# Minibinder edits against a Sistotremastrum plastocyanin-like domain

The target is a plastocyanin-like domain-containing protein from Sistotremastrum.

Target sequence: MPSLTTAYEVLLEVTNDTSDPITVEILREGIVWNSGPVILLRPHEGLTLILEAGSTYKYTFKNTNARVANVKVRSWRDLNLGVMDVFPSTMPSRMPGIGAVTVQPVEGVTINYIHRDVRSCPPS

Starting binder sequence: LRYIKNLILSYIKEDGAKLQILVRPPRDSDGDVYEAYVYIYKDGKVKIYKAIIRGKKVDIYRLQ

In silico complex, binder last:
């Protein structure tokens, strides 16, 4: 039996299925300054986002390795998103190619990874 | 979980606004204390509330 969802709500379940803490920020496109609270998600903790179906929402996920992922969500049904879907343990710290990398781990979720050009001065 | 949304909205009287609610379930605490952050978007502005839900009791704090 499928889960009953109202015509205007979908649930996005986010689970930190990794052993590292991450932070989640709720961002609005074109944000000017403060995005509001930063939510810490400890290992194996979860949170639930109650969203309007078909609306677009943006989030920033940051991990302990200073990796930043902008997560865009637009869905007409409930979703589950693991932190492993955002920061896979086997993902290289730099994707092939230049600039931002975009992946879609599940339908309705688009992730843009933020990285900087590493041609600058080498680390010491 | 829908009951948490409806309960929070009974205290926050905003109409015709785009909503986003983030609910953190209880950690290792006893019982049913939930924290929620409510984002309300209207007329190009955002209002942010924090809600603490203890059973049927809701404490609402405006953050922004």
């Amino acid at each position: 039996m499928p889960s009953l969802t109202t015509a205007y709500e979908v649930l996005l379940e986010v689970t930190n299925d990794t052993s590292d803490p991450i932070t989640v920020e709720i961002l609005r496109e074109g944000i000017v300054w403060n995005s509001g609270p930063v939510i810490l998600l400890r290992p194996h903790e979860g949170l639930t986002l109650i969203l309007e179906a078909g609306s677009t929402y943006k989030y920033t996920f940051k991990n302990t390795n200073a990796r930043v992922a902008n997560v865009k969500v637009r869905s007409w049904r409930d979703l589950n998103l693991g932190v492993m879907d955002v920061f896979p343990s086997t993902m290289p710290s730099r994707m092939p190619g230049i600039g931002a990398v975009t992946v879609q781990p599940v339908e309705g979720v688009t992730i843009n990874y933020i990285h900087r050009d590493v041609r600058s001065c080498p680390p010491s | 979980l829908r009951y948490i949304k409806n309960l929070i909205l009974s205290y926050i009287k905003e109409d015709g606004a785009k909503l986003q609610i983030l609910v953190r379930p209880p950690r290792d605490s006893d019982g049913d204390v939930y924290e929620a952050y409510v984002y309300i978007y209207k007329d190009g502005k955002v209002k942010i509330y924090k809600a603490i839900i203890r059973g049927k009791k809701v404490d609402i704090y405006r953050l922004q």

All structures described here, and all reported gains, losses and neutral effects, are computed rather than measured.

## 1. Candidate R2L

For the binder in complex with the target, R2L is predicted to be an affinity-neutral change. Arg2, in the binder's first helix, forms a salt bridge with target Glu9. Leucine gives up the charge pairing but rests against the same residue, which may compensate. The starting design remains the incumbent.

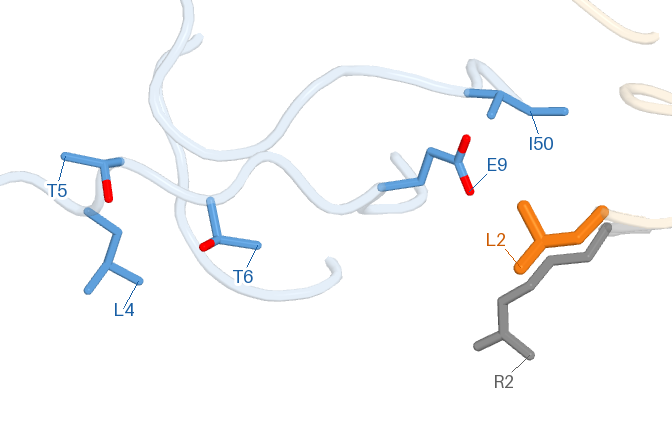
R2L near target Glu9 and Ile50, with the old side chain in gray, the new one in orange and target residues in blue. Each close-up shows one of several predicted models, with close polar atoms joined by dashes; the discussion ignores those that don't recur across predictions.

## 2. Candidate G44P

With G44P, the modelled interaction is undisturbed. Gly44 lies in a binder loop and has no lasting contact with the target. Proline restricts the backbone, and a backbone hydrogen bond to target Arg28 appears, but it brings no evident benefit. The edit is not kept.

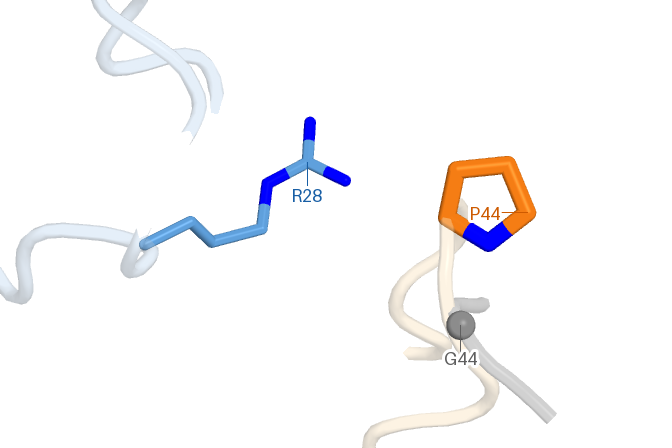
G44P beside target Arg28.

## 3. Candidate K18R + P25I + Y37I + Y39D

Put simply, K18R + P25I + Y37I + Y39D is expected to make the binder stick far less tightly. In the incumbent, binder Lys18 touches target Thr56 and Tyr57, and Pro25 lies against target Gly46. On the binder's second strand, Tyr37 and Tyr39 together cover target Ile26, Pro37 and Ile39.

The candidate has no reliable placement on the target, so its contacts cannot be assigned. Removing both rings and bringing a carboxylate to a nonpolar patch is a plausible cause, although no edit is isolated here. The incumbent stands.

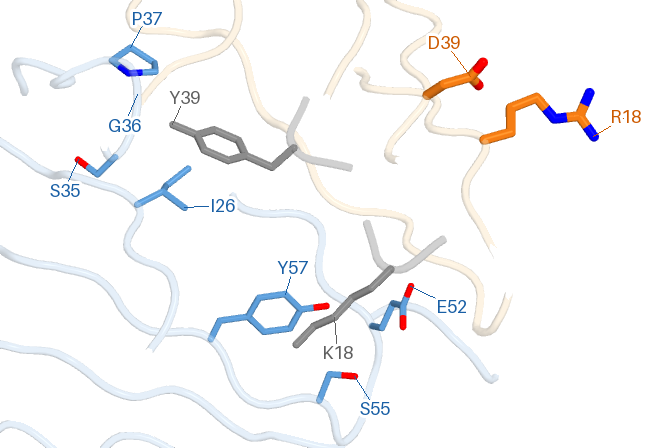
K18R and Y39D, with the variant laid onto the incumbent's pose, near target Ile26, Pro37, Glu52 and Tyr57.

## 4. Candidate R2M

Grafting R2M onto the incumbent leaves its predicted grip about the same. Like leucine, methionine replaces the salt bridge to target Glu9 with simple side-chain contact. In this background, binder position 2 apparently does not need a charge. Arg2 stays.

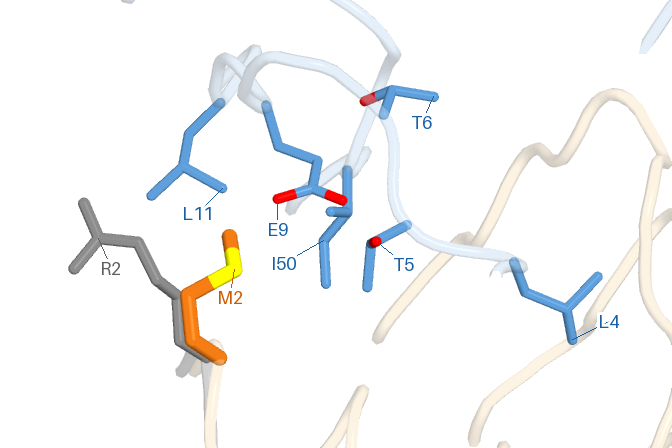
R2M near target Glu9, Leu11 and Ile50.

## 5. Candidate K5Y

In this model, K5Y appears to leave the binder better at binding the target. Lys5, on the first helix, lies against target Glu9 and Ile50 and forms a salt bridge with the glutamate. Tyrosine loses the bridge but keeps both neighbours, and its broad ring probably covers the nonpolar Ile50 more effectively. Binder Arg2 also gains a hydrogen bond to the Glu9 backbone and settles against target Glu9 and Leu11. This candidate becomes the incumbent.

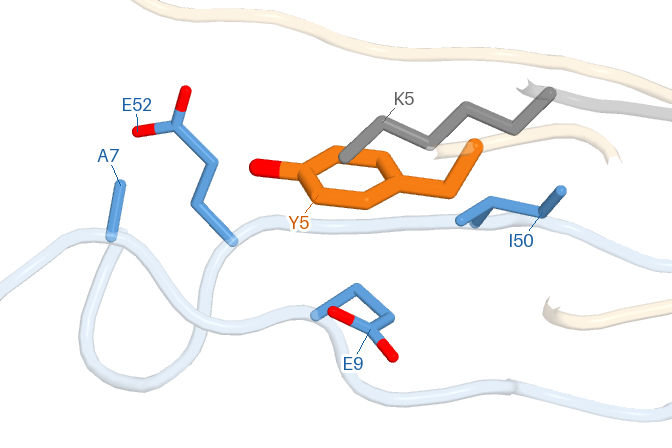
K5Y near target Glu9, Ile50 and Glu52.

## 6. Candidate L19I

For the bound complex, L19I is computed to be an affinity-neutral change. Leu19, on the binder's first strand, hydrogen-bonds through its backbone to target Glu52 and Tyr57. Isoleucine preserves these bonds, as might be expected of a similar hydrophobic residue that suits a strand. Binder Gln20 stops resting on target Tyr59, and Val23 on target Ile50, without apparent cost. Leu19 is retained.

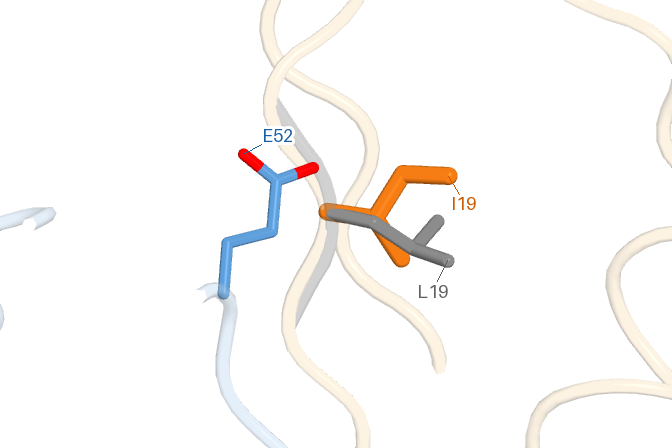
L19I beside target Glu52.

## 7. Candidate Q20D

Due to Q20D, the predicted interaction is undermined. Gln20, on the first strand, sits among target Ile26, Tyr57 and Tyr59 and hydrogen-bonds to Tyr59. Aspartate keeps these contacts. Elsewhere, binder Leu19 loses its backbone bond to target Glu52, while binder Arg24 gains a bond to the target Leu40 backbone and a salt bridge with Glu45.

These mixed changes do not clearly explain the decline. One possibility is that the shorter side chain holds its polar end less comfortably in this recess. The edit is dropped.

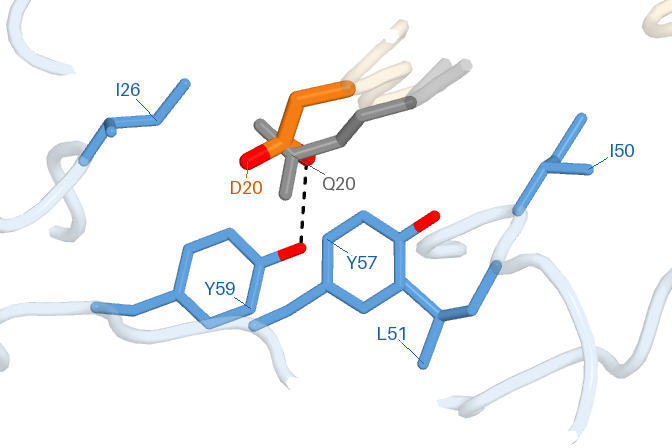
Q20D among target Ile26, Tyr57 and Tyr59.

## 8. Candidate R24Q + Q64N

In short, R24Q + Q64N is predicted to make the binder stick more tightly. At binder position 24, on the first strand, glutamine leans on target Ile39 as arginine does. The C-terminal Gln64 only grazes target Arg28 and Asn34, and asparagine makes no persistent contact there. Binder Val23 loses touch with target Ile50. The contacts do not account for the gain, and neither edit can be credited alone. Both enter the incumbent.

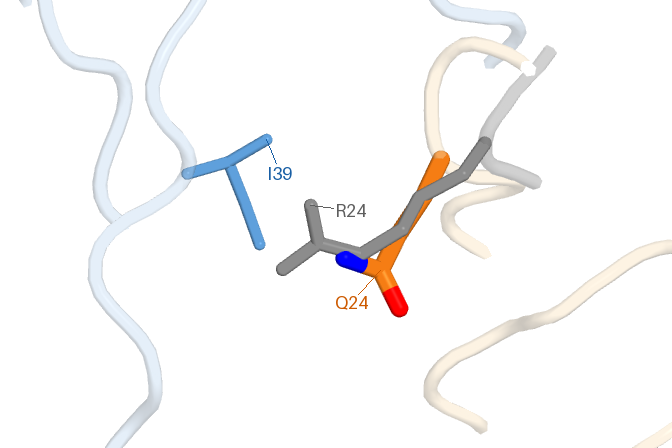
R24Q beside target Ile39.

## 9. Candidate Y5K

Grafting Y5K onto the incumbent greatly loosens its modelled grip. This reversion restores the salt bridge from binder position 5 to target Glu9. However, binder Ile4 parts from target Ile50, Lys18 from target Ser55, and Pro25 from target Glu45. Together with K5Y, the result suggests that a ring seating the helix over Ile50 is worth more than an exposed charge pair. Tyr5 stays.

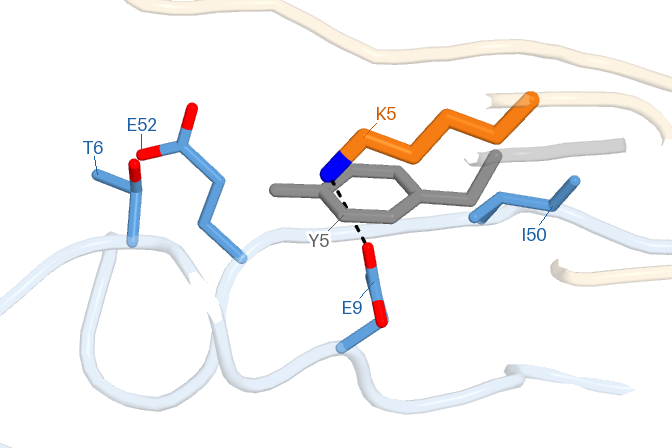
Y5K near target Glu9, Ile50 and Glu52.

## 10. Candidate L19N + Q20M

In this model, L19N + Q20M appears to leave the binder far worse at binding the target. The pose shifts, and the first strand seems to slip by one residue. Binder Asn19 takes the place of Gln20 among target Ile26, Tyr57 and Tyr59, including the hydrogen bond to Tyr59. Met20 instead pairs its backbone with target Ile50, and binder Ile21 moves against target Ile39, Leu47 and Leu49.

Binder Ile4 and Lys18 both lose contacts. Moving the polar side chain one position earlier may favor this poorer register, though the edits are not separated. Neither is kept.

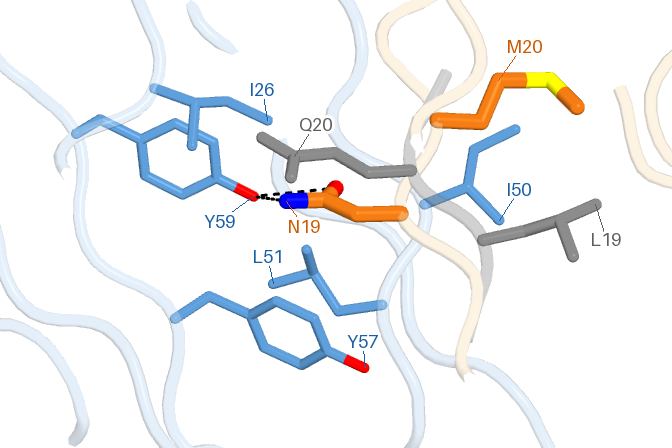
L19N + Q20M, with the old binder laid onto the new pose, near target Ile26, Ile50, Tyr57 and Tyr59.

## 11. Candidate K18R

For the binder on its target, K18R is an affinity-neutral change by prediction. Lys18, on the first strand, lies along target Ser55 and Tyr57 and hydrogen-bonds to the Thr56 backbone. Arginine, also long and positive, does the same. Binder Val23 regains target Ile50, while Val46 loses target Arg28. The incumbent is unchanged.

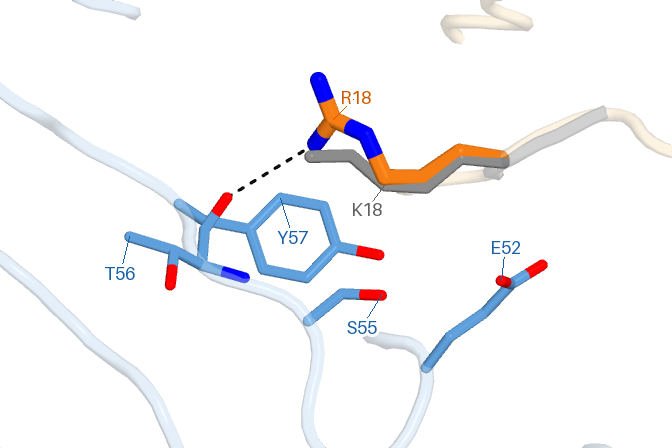
K18R near target Ser55, Thr56 and Tyr57.

## 12. Candidate K18T

With K18T, the computed interaction is essentially undisturbed. The short threonine still touches target Tyr57 but gives up Ser55 and the bond to Thr56, and binder Val46 again leaves target Arg28. Neither length nor charge seems essential at binder position 18 in this background. The edit is not adopted.

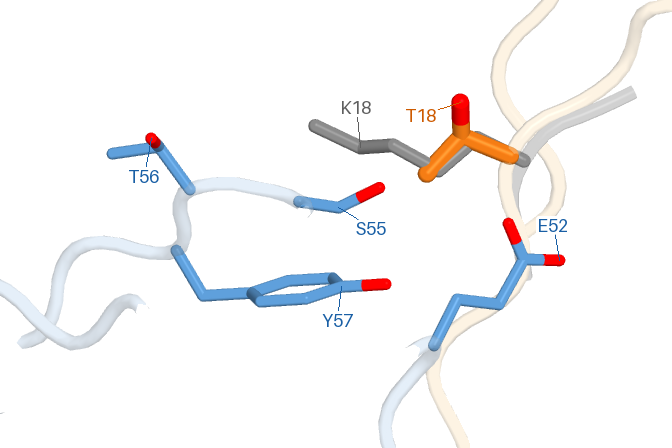
K18T near target Ser55, Thr56 and Tyr57.

## 13. Candidate R2Y + R27W

Put simply, R2Y + R27W is expected to make the binder stick much less tightly. Binder Arg2 now forms salt bridges with target Glu9 and Asp78. Tyrosine stays against Glu9 and Leu11 but offers Asp78 only a hydrogen bond. Binder Arg27, in a loop, bonds to the target Leu40 backbone and pairs with Glu45, despite the like charge of nearby target Arg42. Tryptophan finds no stable contact there.

Losing charge pairs at both ends of the interface may explain the fall. The earlier tolerance at position 2 points toward R27W, but that evidence comes from a different background. Both arginines stay.

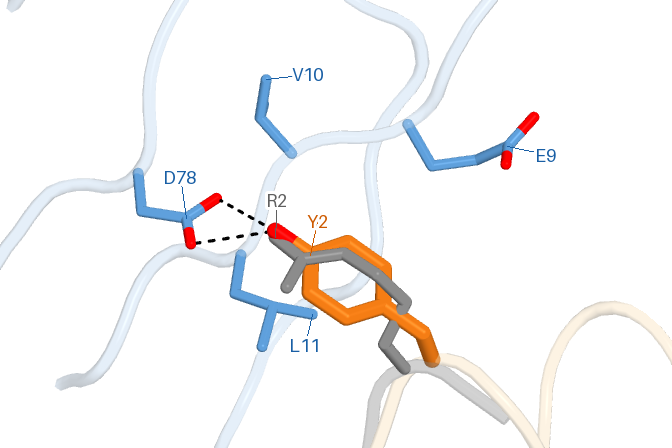
R2Y near target Glu9, Leu11 and Asp78.

## 14. Candidate P25K

Grafting P25K onto the incumbent improves its predicted grip. Pro25, in the loop after the binder's first strand, touches target Leu41 and Glu45, whereas lysine has no consistent contact. Next to it, binder Gln24 gains a hydrogen bond to the target Leu40 backbone, and Val23 returns to target Ile50. Binder Lys18, Leu22 and Val46 each lose some contact.

The benefit is probably indirect: removing the proline ring may let the end of the strand fit the target better. This candidate becomes the incumbent.

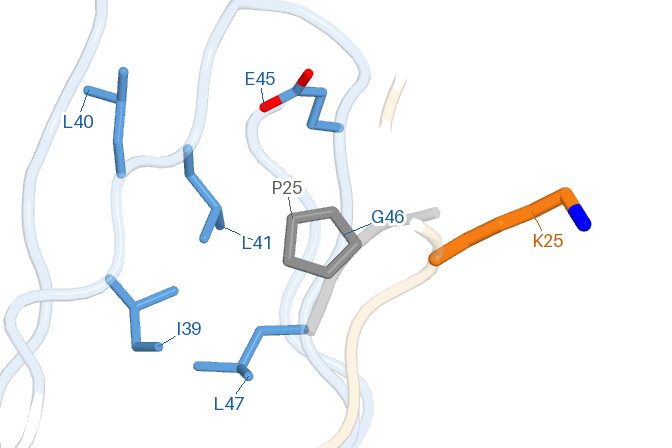
P25K near target Leu40, Leu41 and Glu45.

## 15. Candidate K18R + Q20E + L22A + Y39L

In this model, K18R + Q20E + L22A + Y39L appears to leave the binder better at binding the target. Binder Arg18 trades the lysine's contacts with target Thr56 and Tyr57 for a salt bridge to Glu29 and contact with Glu52. Glu20 has the reach of glutamine and keeps the hydrogen bond to target Tyr59, lying against both Tyr57 and Tyr59.

Two binder side chains shrink. Leu22 rests on target Ile26 and Leu49, which alanine only brushes, and Leu39 keeps the tyrosine's contact with target Ile26 but not Pro37. Meanwhile, binder Tyr5 gains a hydrogen bond to target Glu52, and binder Tyr41 meets target Glu29 and bonds to its backbone.

Reduced bulk may let the sheet settle toward these partners. K18R alone is neutral in an earlier background, and no single edit can claim the gain. All four are carried forward.

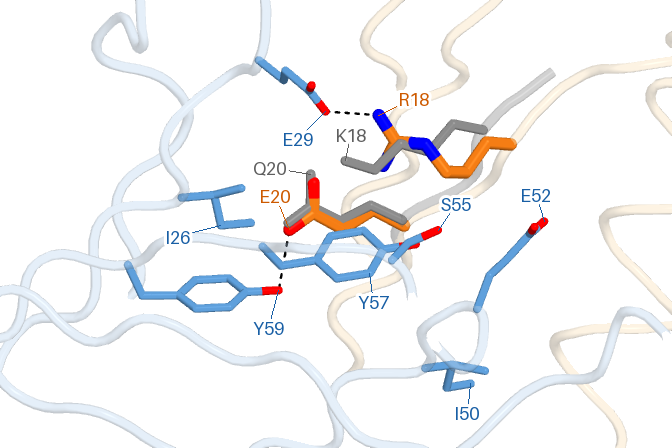
Q20E and K18R near target Glu29, Glu52, Tyr57 and Tyr59.

## 16. Candidate E20F

For the binder in complex with the target, E20F is predicted to be a strongly affinity-reducing change. Phenylalanine contacts target Ile26, Leu27 and Tyr57 but cannot make the glutamate's hydrogen bond to Tyr59. Binder Arg2 loses its bridge to target Glu9, Ile4 leaves target Ile50, and Arg18 shifts from target Glu52 to Thr56. Despite its aromatic lining, the recess seems to prefer a slender polar group to a bulky ring. Glu20 stays.

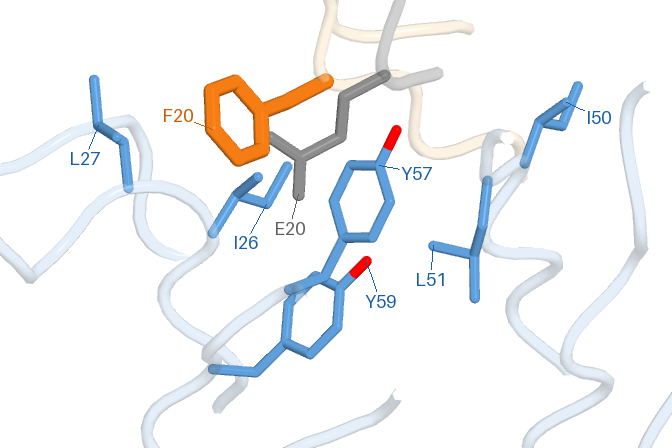
E20F among target Ile26, Leu27, Tyr57 and Tyr59.

## 17. Candidate L1M

With L1M, the modelled interaction is about as strong as before. The binder's N-terminal residue rests on target Thr48 as either leucine or methionine, both flexible and nonpolar. Binder Ile4 loses target Ile50, and Tyr5 and Leu19 lose their bonds to target Glu52, so those contacts may be marginal. Leu1 is retained.

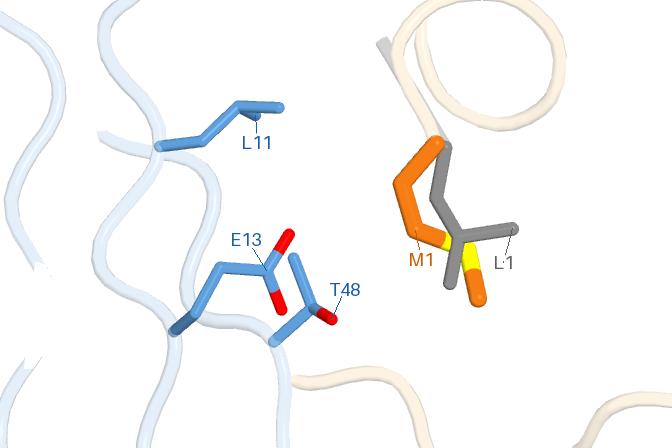
L1M near target Leu11, Glu13 and Thr48.

## 18. Candidate K56R

In short, K56R is expected to make the binder stick much as before. Position 56 lies in a binder loop, where neither side chain keeps contact with the target. Exchanging one positive residue for another there has little to act on. The incumbent stands.

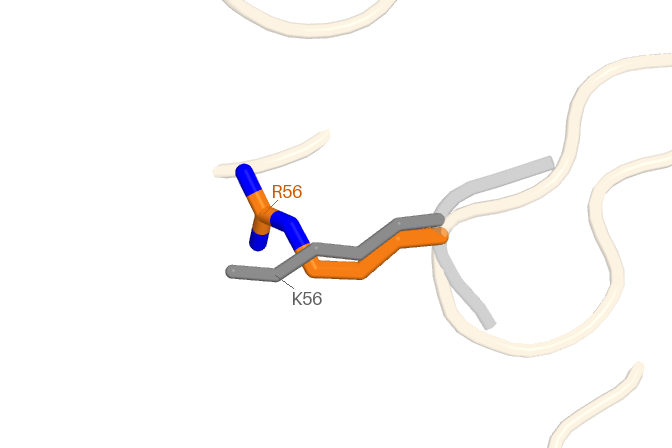
K56R, with no target residue close enough to be drawn.

## 19. Candidate Q24R

Grafting Q24R onto the incumbent leaves its computed grip essentially unchanged. Binder Gln24 lies against target Ile39 and Leu47 and hydrogen-bonds to the Leu40 backbone. Arginine keeps Leu47 and the bond, and exchanges Ile39 for a salt bridge with target Glu45. Either long polar residue seems to serve here, which further cautions against crediting R24Q alone for the earlier gain. Gln24 stays.

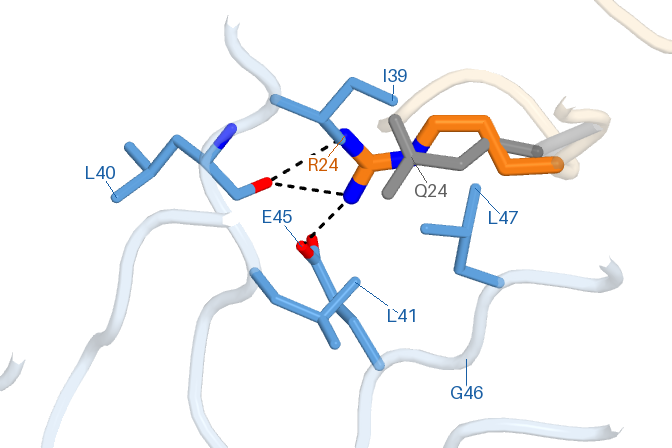
Q24R near target Ile39, Leu40, Glu45 and Leu47.

## The best design

The best design is candidate 15, which carries K5Y + K18R + Q20E + L22A + R24Q + P25K + Y39L + Q64N relative to the start. It is predicted to bind far better than the starting design, and its interface is modelled with confidence.

Final binder sequence: LRYIYNLILSYIKEDGARLEIAVQKPRDSDGDVYEAYVLIYKDGKVKIYKAIIRGKKVDIYRLN

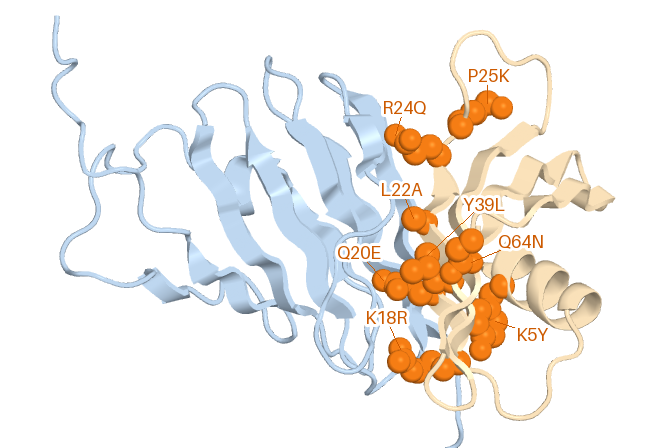
The whole final complex, with the target in pale blue, the binder in pale orange and side chains that differ from the start as orange spheres.

## What this target wants from a binder

The predictions favor a binder strand paired with the edge of the target's sheet. Binder Ile21 and Val23 bond backbone to backbone with target Ile50 and Thr48, and their nonpolar side chains lie against Ile50. The helix covers the same residue with Ile4 and Tyr5, and tyrosine over lysine at position 5 is the best-supported preference.

At binder position 20, the predictions favor glutamine or glutamate reaching target Tyr59. Position 24 accepts a long polar side chain that bonds to the target Leu40 backbone, and position 25 does better with lysine than proline. Binder Tyr37, Leu39 and Ile48 supply nonpolar cover for target Ile26, Pro37 and Ile39. At the rim, binder Arg2 pairs with target Glu9 and Asp78, and Arg18 and Tyr41 engage target Glu29. Positions 1, 2, 18, 19, 44 and 56 tolerate the single substitutions tried.

The predictions disfavor aspartate or phenylalanine at binder position 20 and edits that shift the strand's register. They also argue against replacing Arg2 and Arg27 together with aromatics, and more tentatively against losing both rings at positions 37 and 39 while adding a charge there. An extra salt bridge or hydrogen bond does not by itself improve predicted binding.